Biochemist: This site mixes greasy and aromatic side chains with charged ones, across strands and loops. How does a binder cover the former without burying the latter unpaired? The target is a DUF736 domain-containing protein from Sphingopyxis, possibly just one domain of it.

Target sequence: MIIGTLTGSASHGFSGMIETVAYQAHITLESLPDFGGEDDPDWRILVGNPANEAEIGAGWNRTLAGHPYIEIMIDDPGLPAPLYAHLTQRLPDKRKYSIRWIRGDDGE

Starting 84-residue minibinder: QNLSMVKVSMINEKGEEVEVEVKYVSKNGKKFLILLVLTDKNGDEALEIFPAKAKDEKQAKEVGEAIAKEIAPSWKAKVYVREQ

In silico complex, binder last:
Amino acid sequence: MIIGTLTGSASHGFSGMIETVAYQAHITLESLPDFGGEDDPDWRILVGNPANEAEIGAGWNRTLAGHPYIEIMIDDPGLPAPLYAHLTQRLPDKRKYSIRWIRGDDGE
Amino acid sequence: QNLSMVKVSMINEKGEEVEVEVKYVSKNGKKFLILLVLTDKNGDEALEIFPAKAKDEKQAKEVGEAIAKEIAPSWKAKVYVREQ
């Protein structure tokens, strides 16, 4: 399920909207220093404007077959459970990314 | 019956959100991560990534290929998989 759109890049960070029926937020992905830990996030996810930002989640740089992608997790009080998603690029605009929600169980 | 199904929302080559459904038989399916590398007619690449259950890497690749054909039939597709 596509739950939002971000604009940006791995070098500059991302910003945009998550929009579901029950949850709407403008989020920003901000790069974190790489400390080498497996569980250490590469991104923090912020909600709000620069003067009153709140951290609501994290992101991880992953690879598969040498191709980079980003996994994100949002854990916000407005959500019934932590939300996991992948950022997937939208052509033809290479700076546009869709937020694809990862269901914990894809059905039977 | 050991019927498995992948049902995913994706952005197609027209930029539209579509729901893709692929059904297959998967006894004792393992969890795979599937990466699609889609190349449009200008040579630009897009990456799509999603989990699926499959019995082996061959089946996981076949699932990925079926989805790529559905969302971007006129683009080149490379499919990579990794067991999780």

Structural biologist: That depends on how the individual side chains fit. Every verdict on binding here comes from predicted structures, so both are computed rather than measured. Each trial makes one replacement in the binder and is compared with the best design so far.

Biochemist: True or false: with L33Y, the binder no longer binds as well as the starting design.

Structural biologist: True, it is predicted to bind less well. L33, on the binder's third strand, rests against target L64 and Y69. With tyrosine, the model cannot place the binder reliably. The larger ring and its hydroxyl may fit this spot poorly.

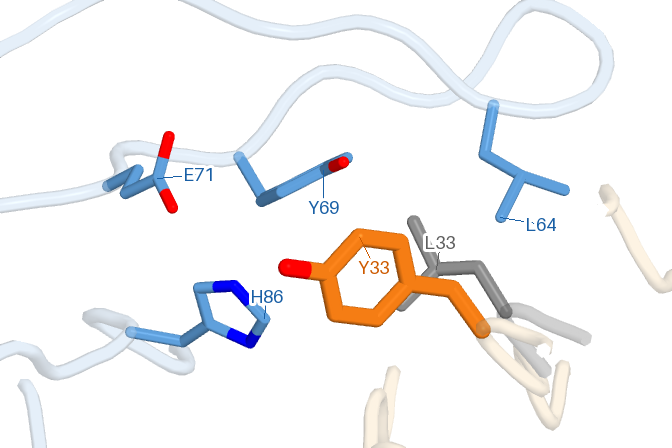
L33Y near target L64, Y69, E71 and H86, with the old side chain gray, the new one orange and target residues blue. Only one of the repeated predictions is pictured each time, with dashes for its possible hydrogen bonds; the text follows the consensus of the predictions, so the two can differ.

Biochemist: Would I49E, on the fourth strand, be a gain or a loss?

Structural biologist: A predicted loss. Binder I49 lies against target Y69 and H86, and its backbone hydrogen-bonds to R100. Glutamate leaves no trustworthy binding arrangement, plausibly because those rings are better covered by hydrocarbon than by a charge.

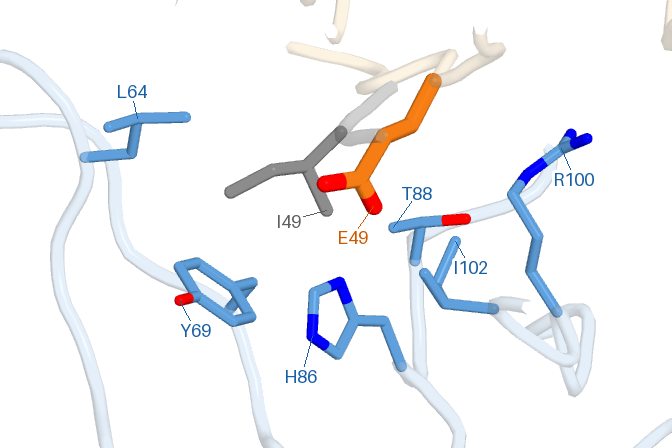
I49E with target L64, Y69, H86, T88, R100 and I102.

Biochemist: Suppose I'm considering ordering Y80Q. Does it bind better or worse?

Structural biologist: Worse, by prediction. Y80, on the binder's fifth strand, contacts target A65 and H67, while glutamine reaches only A65. Binder L33 also loses target Y69. The ring probably offers a broad surface that a slender amide cannot match.

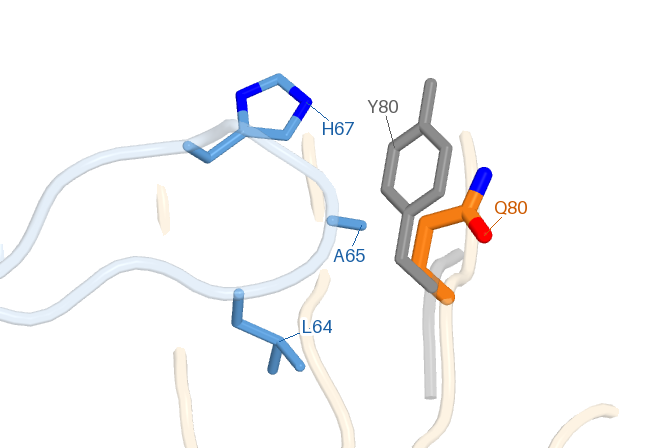
Y80Q with target L64, A65 and H67.

Biochemist: With R82Y on that same strand, would the binder hold on more firmly?

Structural biologist: Yes, far more firmly in the model, making this the best design so far. Arginine touches target L64 and hydrogen-bonds to Y69 and the T63 backbone. Tyrosine keeps only the L64 contact, but the interface shifts. Binder E45 gains a hydrogen bond to target H67, while binder A46 and L47 meet target R90 and T88, respectively. Binder L33 loses both its partners, and S9 leaves target M1. I infer that a neutral ring beside L64 lets the fourth strand seat better.

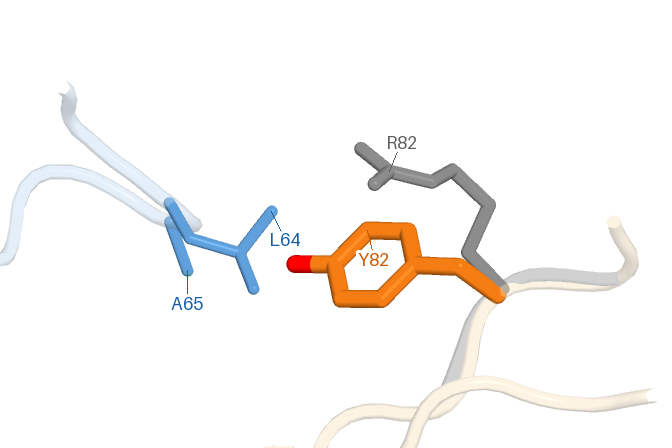
R82Y beside target L64 and A65, with the old binder laid onto the new pose.

Biochemist: True or false: adding L38F to that design weakens binding.

Structural biologist: True, predicted binding falls sharply. L38, on the binder's third strand, only grazes target L91, and phenylalanine finds no consistent partner. Binder I49 picks up target H86, but the backbone bond between binder L47 and target Q89 disappears, along with the A46 contact to target R90 and the I49 bond to target R100. The added bulk may disturb the neighboring strand.

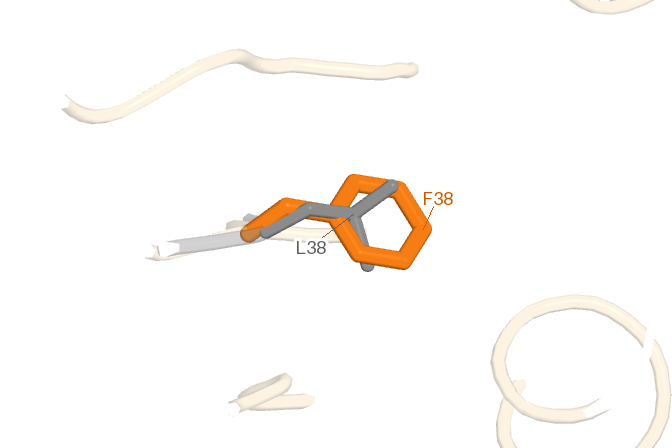
L38F, with no target residue close enough to draw.

Biochemist: Is I49Q a gain or a loss?

Structural biologist: A large predicted loss. Binder I49 now nestles against target L64, Y69 and T88, still bonding to R100 through its backbone. Glutamine gives no dependable docked structure. Since it is neutral, the trouble here seems to extend beyond charge, to polarity or shape.

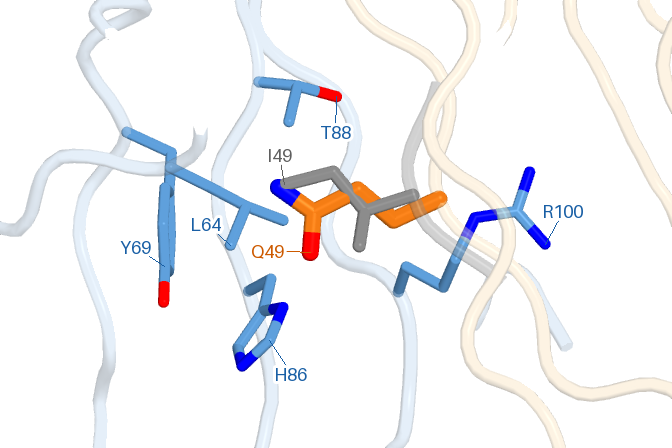
I49Q with target L64, Y69, H86, T88 and R100.

Biochemist: If I ordered L35V, should I expect better or worse binding?

Structural biologist: Expect much worse. Both side chains touch target L64 from the binder's third strand. With valine, though, binder L47 gains target Y69 and loses its backbone bond to Q89, and binder A46 leaves target R90. Leucine's reach may help keep the two proteins aligned.

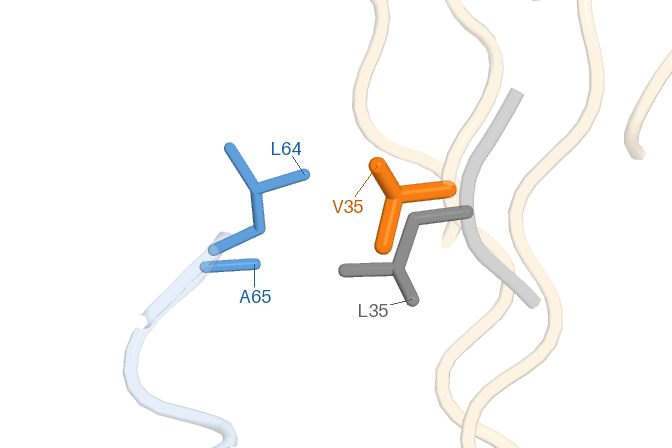
L35V with target L64 and A65.

Biochemist: Would L38V give a firmer grip?

Structural biologist: Yes, a firmer one is predicted, and it joins R82Y in the best design so far. Like leucine, valine just brushes target L91, so the contacts don't explain the gain. Its compact, beta-branched shape may suit the binder's own strand.

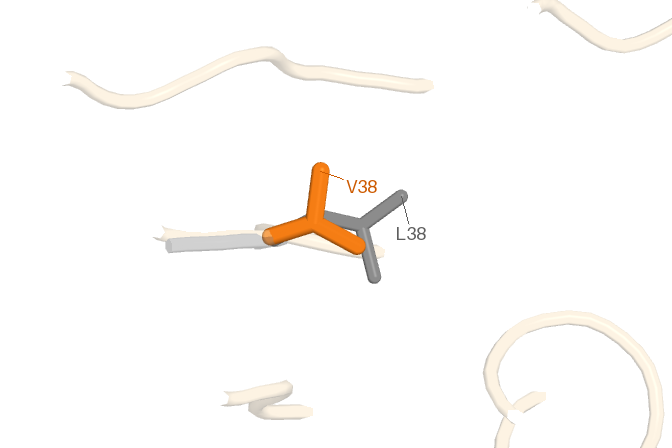
L38V, with no target residue near enough to be shown.

Biochemist: True or false: with Y82E, the binder falls short of the best design so far.

Structural biologist: True, and by a wide computed margin. Glutamate still touches target L64, and binder L33 and L35 gain target L64 and H67, respectively. But binder E45 loses its hydrogen bond to H67, G15 its backbone bond to target R90, and E17 its contact with target I2. A carboxylate is presumably a poor neighbor for that leucine.

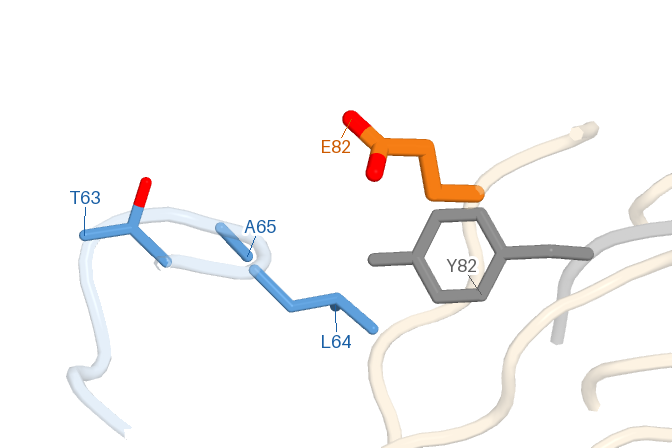
Y82E with target T63, L64 and A65.

Biochemist: Would E45Q be a gain or a loss?

Structural biologist: Neither, as modelled, so E45 stays. Both side chains hydrogen-bond to target H67 from the binder's fourth strand, which suggests that this contact needs a polar partner but no negative charge.

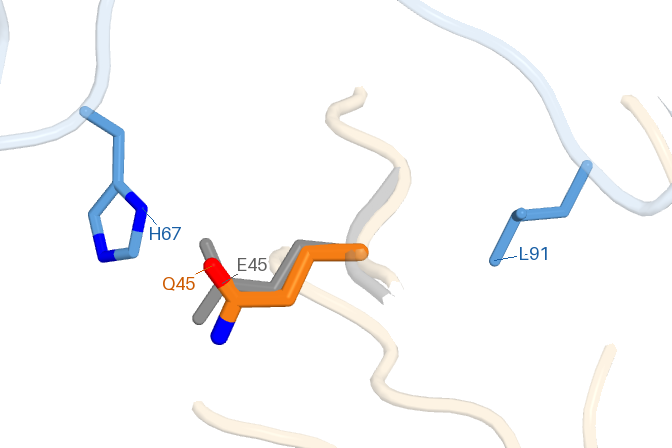
E45Q with target H67 and L91.

Biochemist: What about ordering Y82R, which restores the arginine? Better or worse?

Structural biologist: Far worse in the prediction. Arginine keeps target L64 and recovers its hydrogen bonds to T63 and Y69, and binder L35 gains target H67. Yet the binder's G15 and E45 hydrogen bonds vanish, as with glutamate, and its D40 leaves target L91. Extra bonds at one residue apparently do not make up for a poorer overall fit.

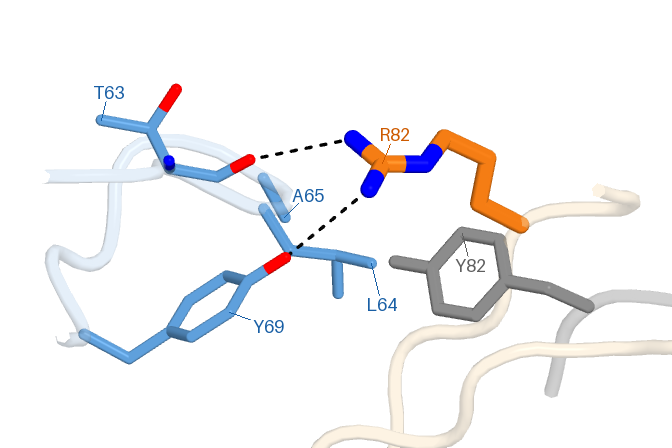
Y82R with target T63, L64, A65 and Y69.

Biochemist: Would the binder hold on more tightly with I11S, on its first strand?

Structural biologist: No, much less tightly, the model says. Binder I11 sits against target I2 and R90. With serine, the binder's placement becomes uncertain. A small hydroxyl side chain probably cannot cover the target's isoleucine and the hydrocarbon stem of its arginine.

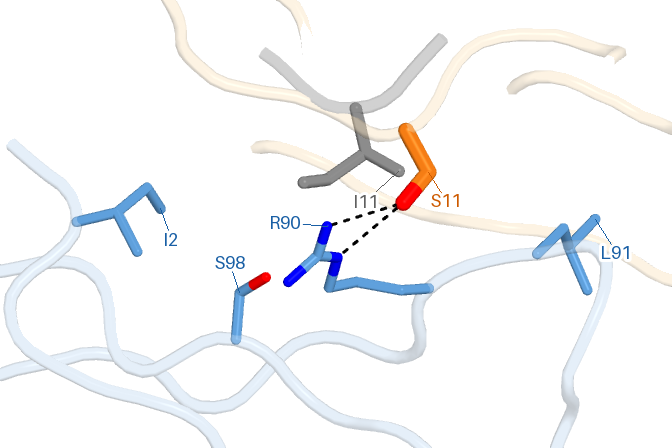
I11S with target I2, R90, L91 and S98.

Biochemist: True or false: K53H makes the binder less effective.

Structural biologist: False, it is expected to bind about as well, and K53 stays. Neither side chain makes lasting contact with the target from this part of the fourth strand, which likely explains the tolerance.

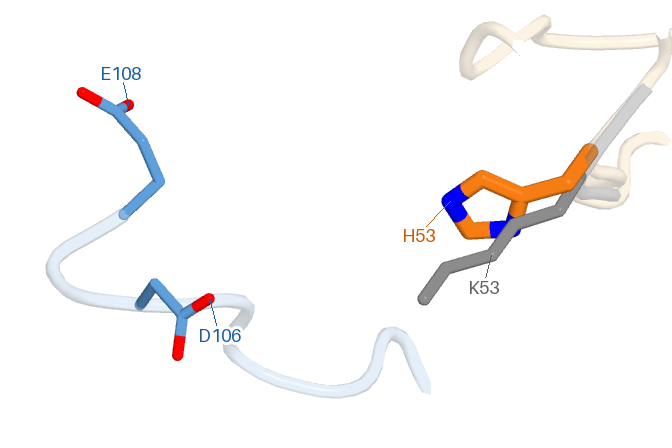
K53H with target D106 and E108.

Biochemist: Does L35E come out as a gain or a loss?

Structural biologist: A large computed loss. Glutamate still meets target L64, and binder L47 and I49 gain target Y69 and L64, respectively. However, L47 loses target T88 and its backbone bond to Q89, and binder A46 loses target R90. Valine causes a similar slip, so this position seems to need both leucine's size and its nonpolar character.

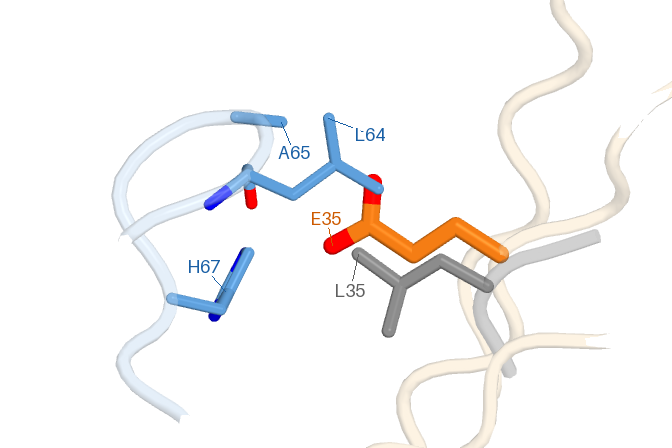
L35E with target L64, A65 and H67.

Biochemist: And if I ordered I49R, would binding be better or worse?

Structural biologist: Predicted binding is far worse. Binder I49 fits against target Y69, H86 and T88, whereas arginine yields no credible bound arrangement. Negative, neutral polar and positive side chains all lose out here, pointing to a need for hydrophobic packing.

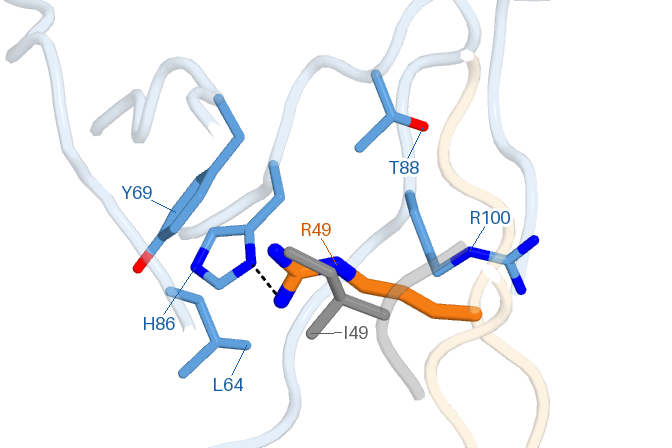
I49R with target L64, Y69, H86, T88 and R100.

Biochemist: Would L47V, on the fourth strand, make the binder hold more firmly?

Structural biologist: No, the modelled hold is far weaker. Binder L47 packs against target H67 and T88, hydrogen-bonds to T88 through its backbone, and pairs backbone to backbone with Q89. Valine only skims H67, P68, Y69 and T88. Binder E48 and Y80 gain hydrogen bonds to target T88 and H67, respectively, but binder A46 loses R90 and I49 loses T88. Leucine's length probably helps seat this strand on the target.

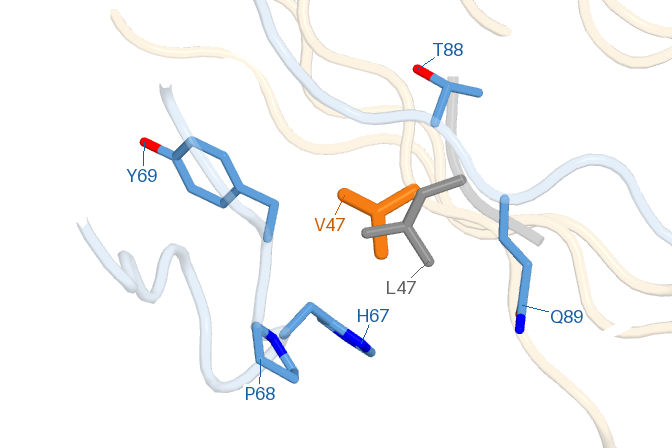
L47V with target H67, P68, Y69, T88 and Q89.

Biochemist: Which design comes out best overall?

Structural biologist: The one carrying R82Y and L38V. It has a confidently modelled interface and is predicted to bind far better than the start.

Final sequence: QNLSMVKVSMINEKGEEVEVEVKYVSKNGKKFLILLVVTDKNGDEALEIFPAKAKDEKQAKEVGEAIAKEIAPSWKAKVYVYEQ

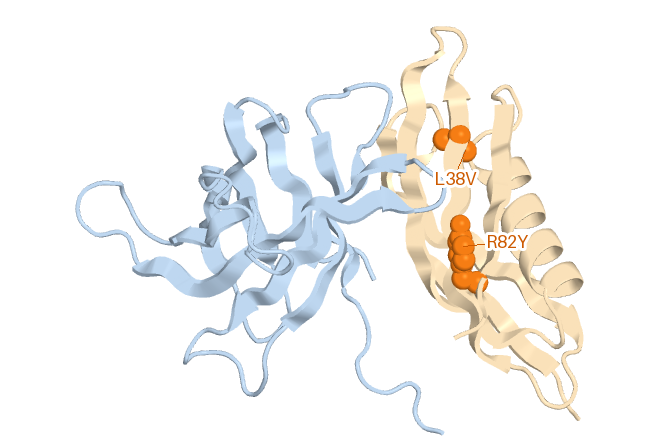
The whole final complex, with the target pale blue, the binder pale orange and the side chains that differ from the start as orange spheres.

Biochemist: So what does this target want from a binder?

Structural biologist: The predictions favor a fourth strand that pairs with the target's backbone at Q89, with binder L47 against target H67 and T88, and I49 against target Y69, H86 and T88. Around that, they favor binder I11 over target I2 and R90, L35 and Y82 against target L64, and Y80 beside target A65.

Binder position 45 can offer target H67 either an acid or an amide. Binder D44 and E48 form salt bridges with target K94 and R100, though no trial tests their worth. Position 53 tolerates histidine, and 38 does best with compact valine.

The predictions argue against polar side chains at 11 and 49, either charge at 82, glutamate at 35, glutamine at 80, shortening the leucines at 35 or 47, and bulky rings at 33 or 38. They favor well-fitted nonpolar surfaces that preserve the backbone pairing, even at the cost of a local hydrogen bond.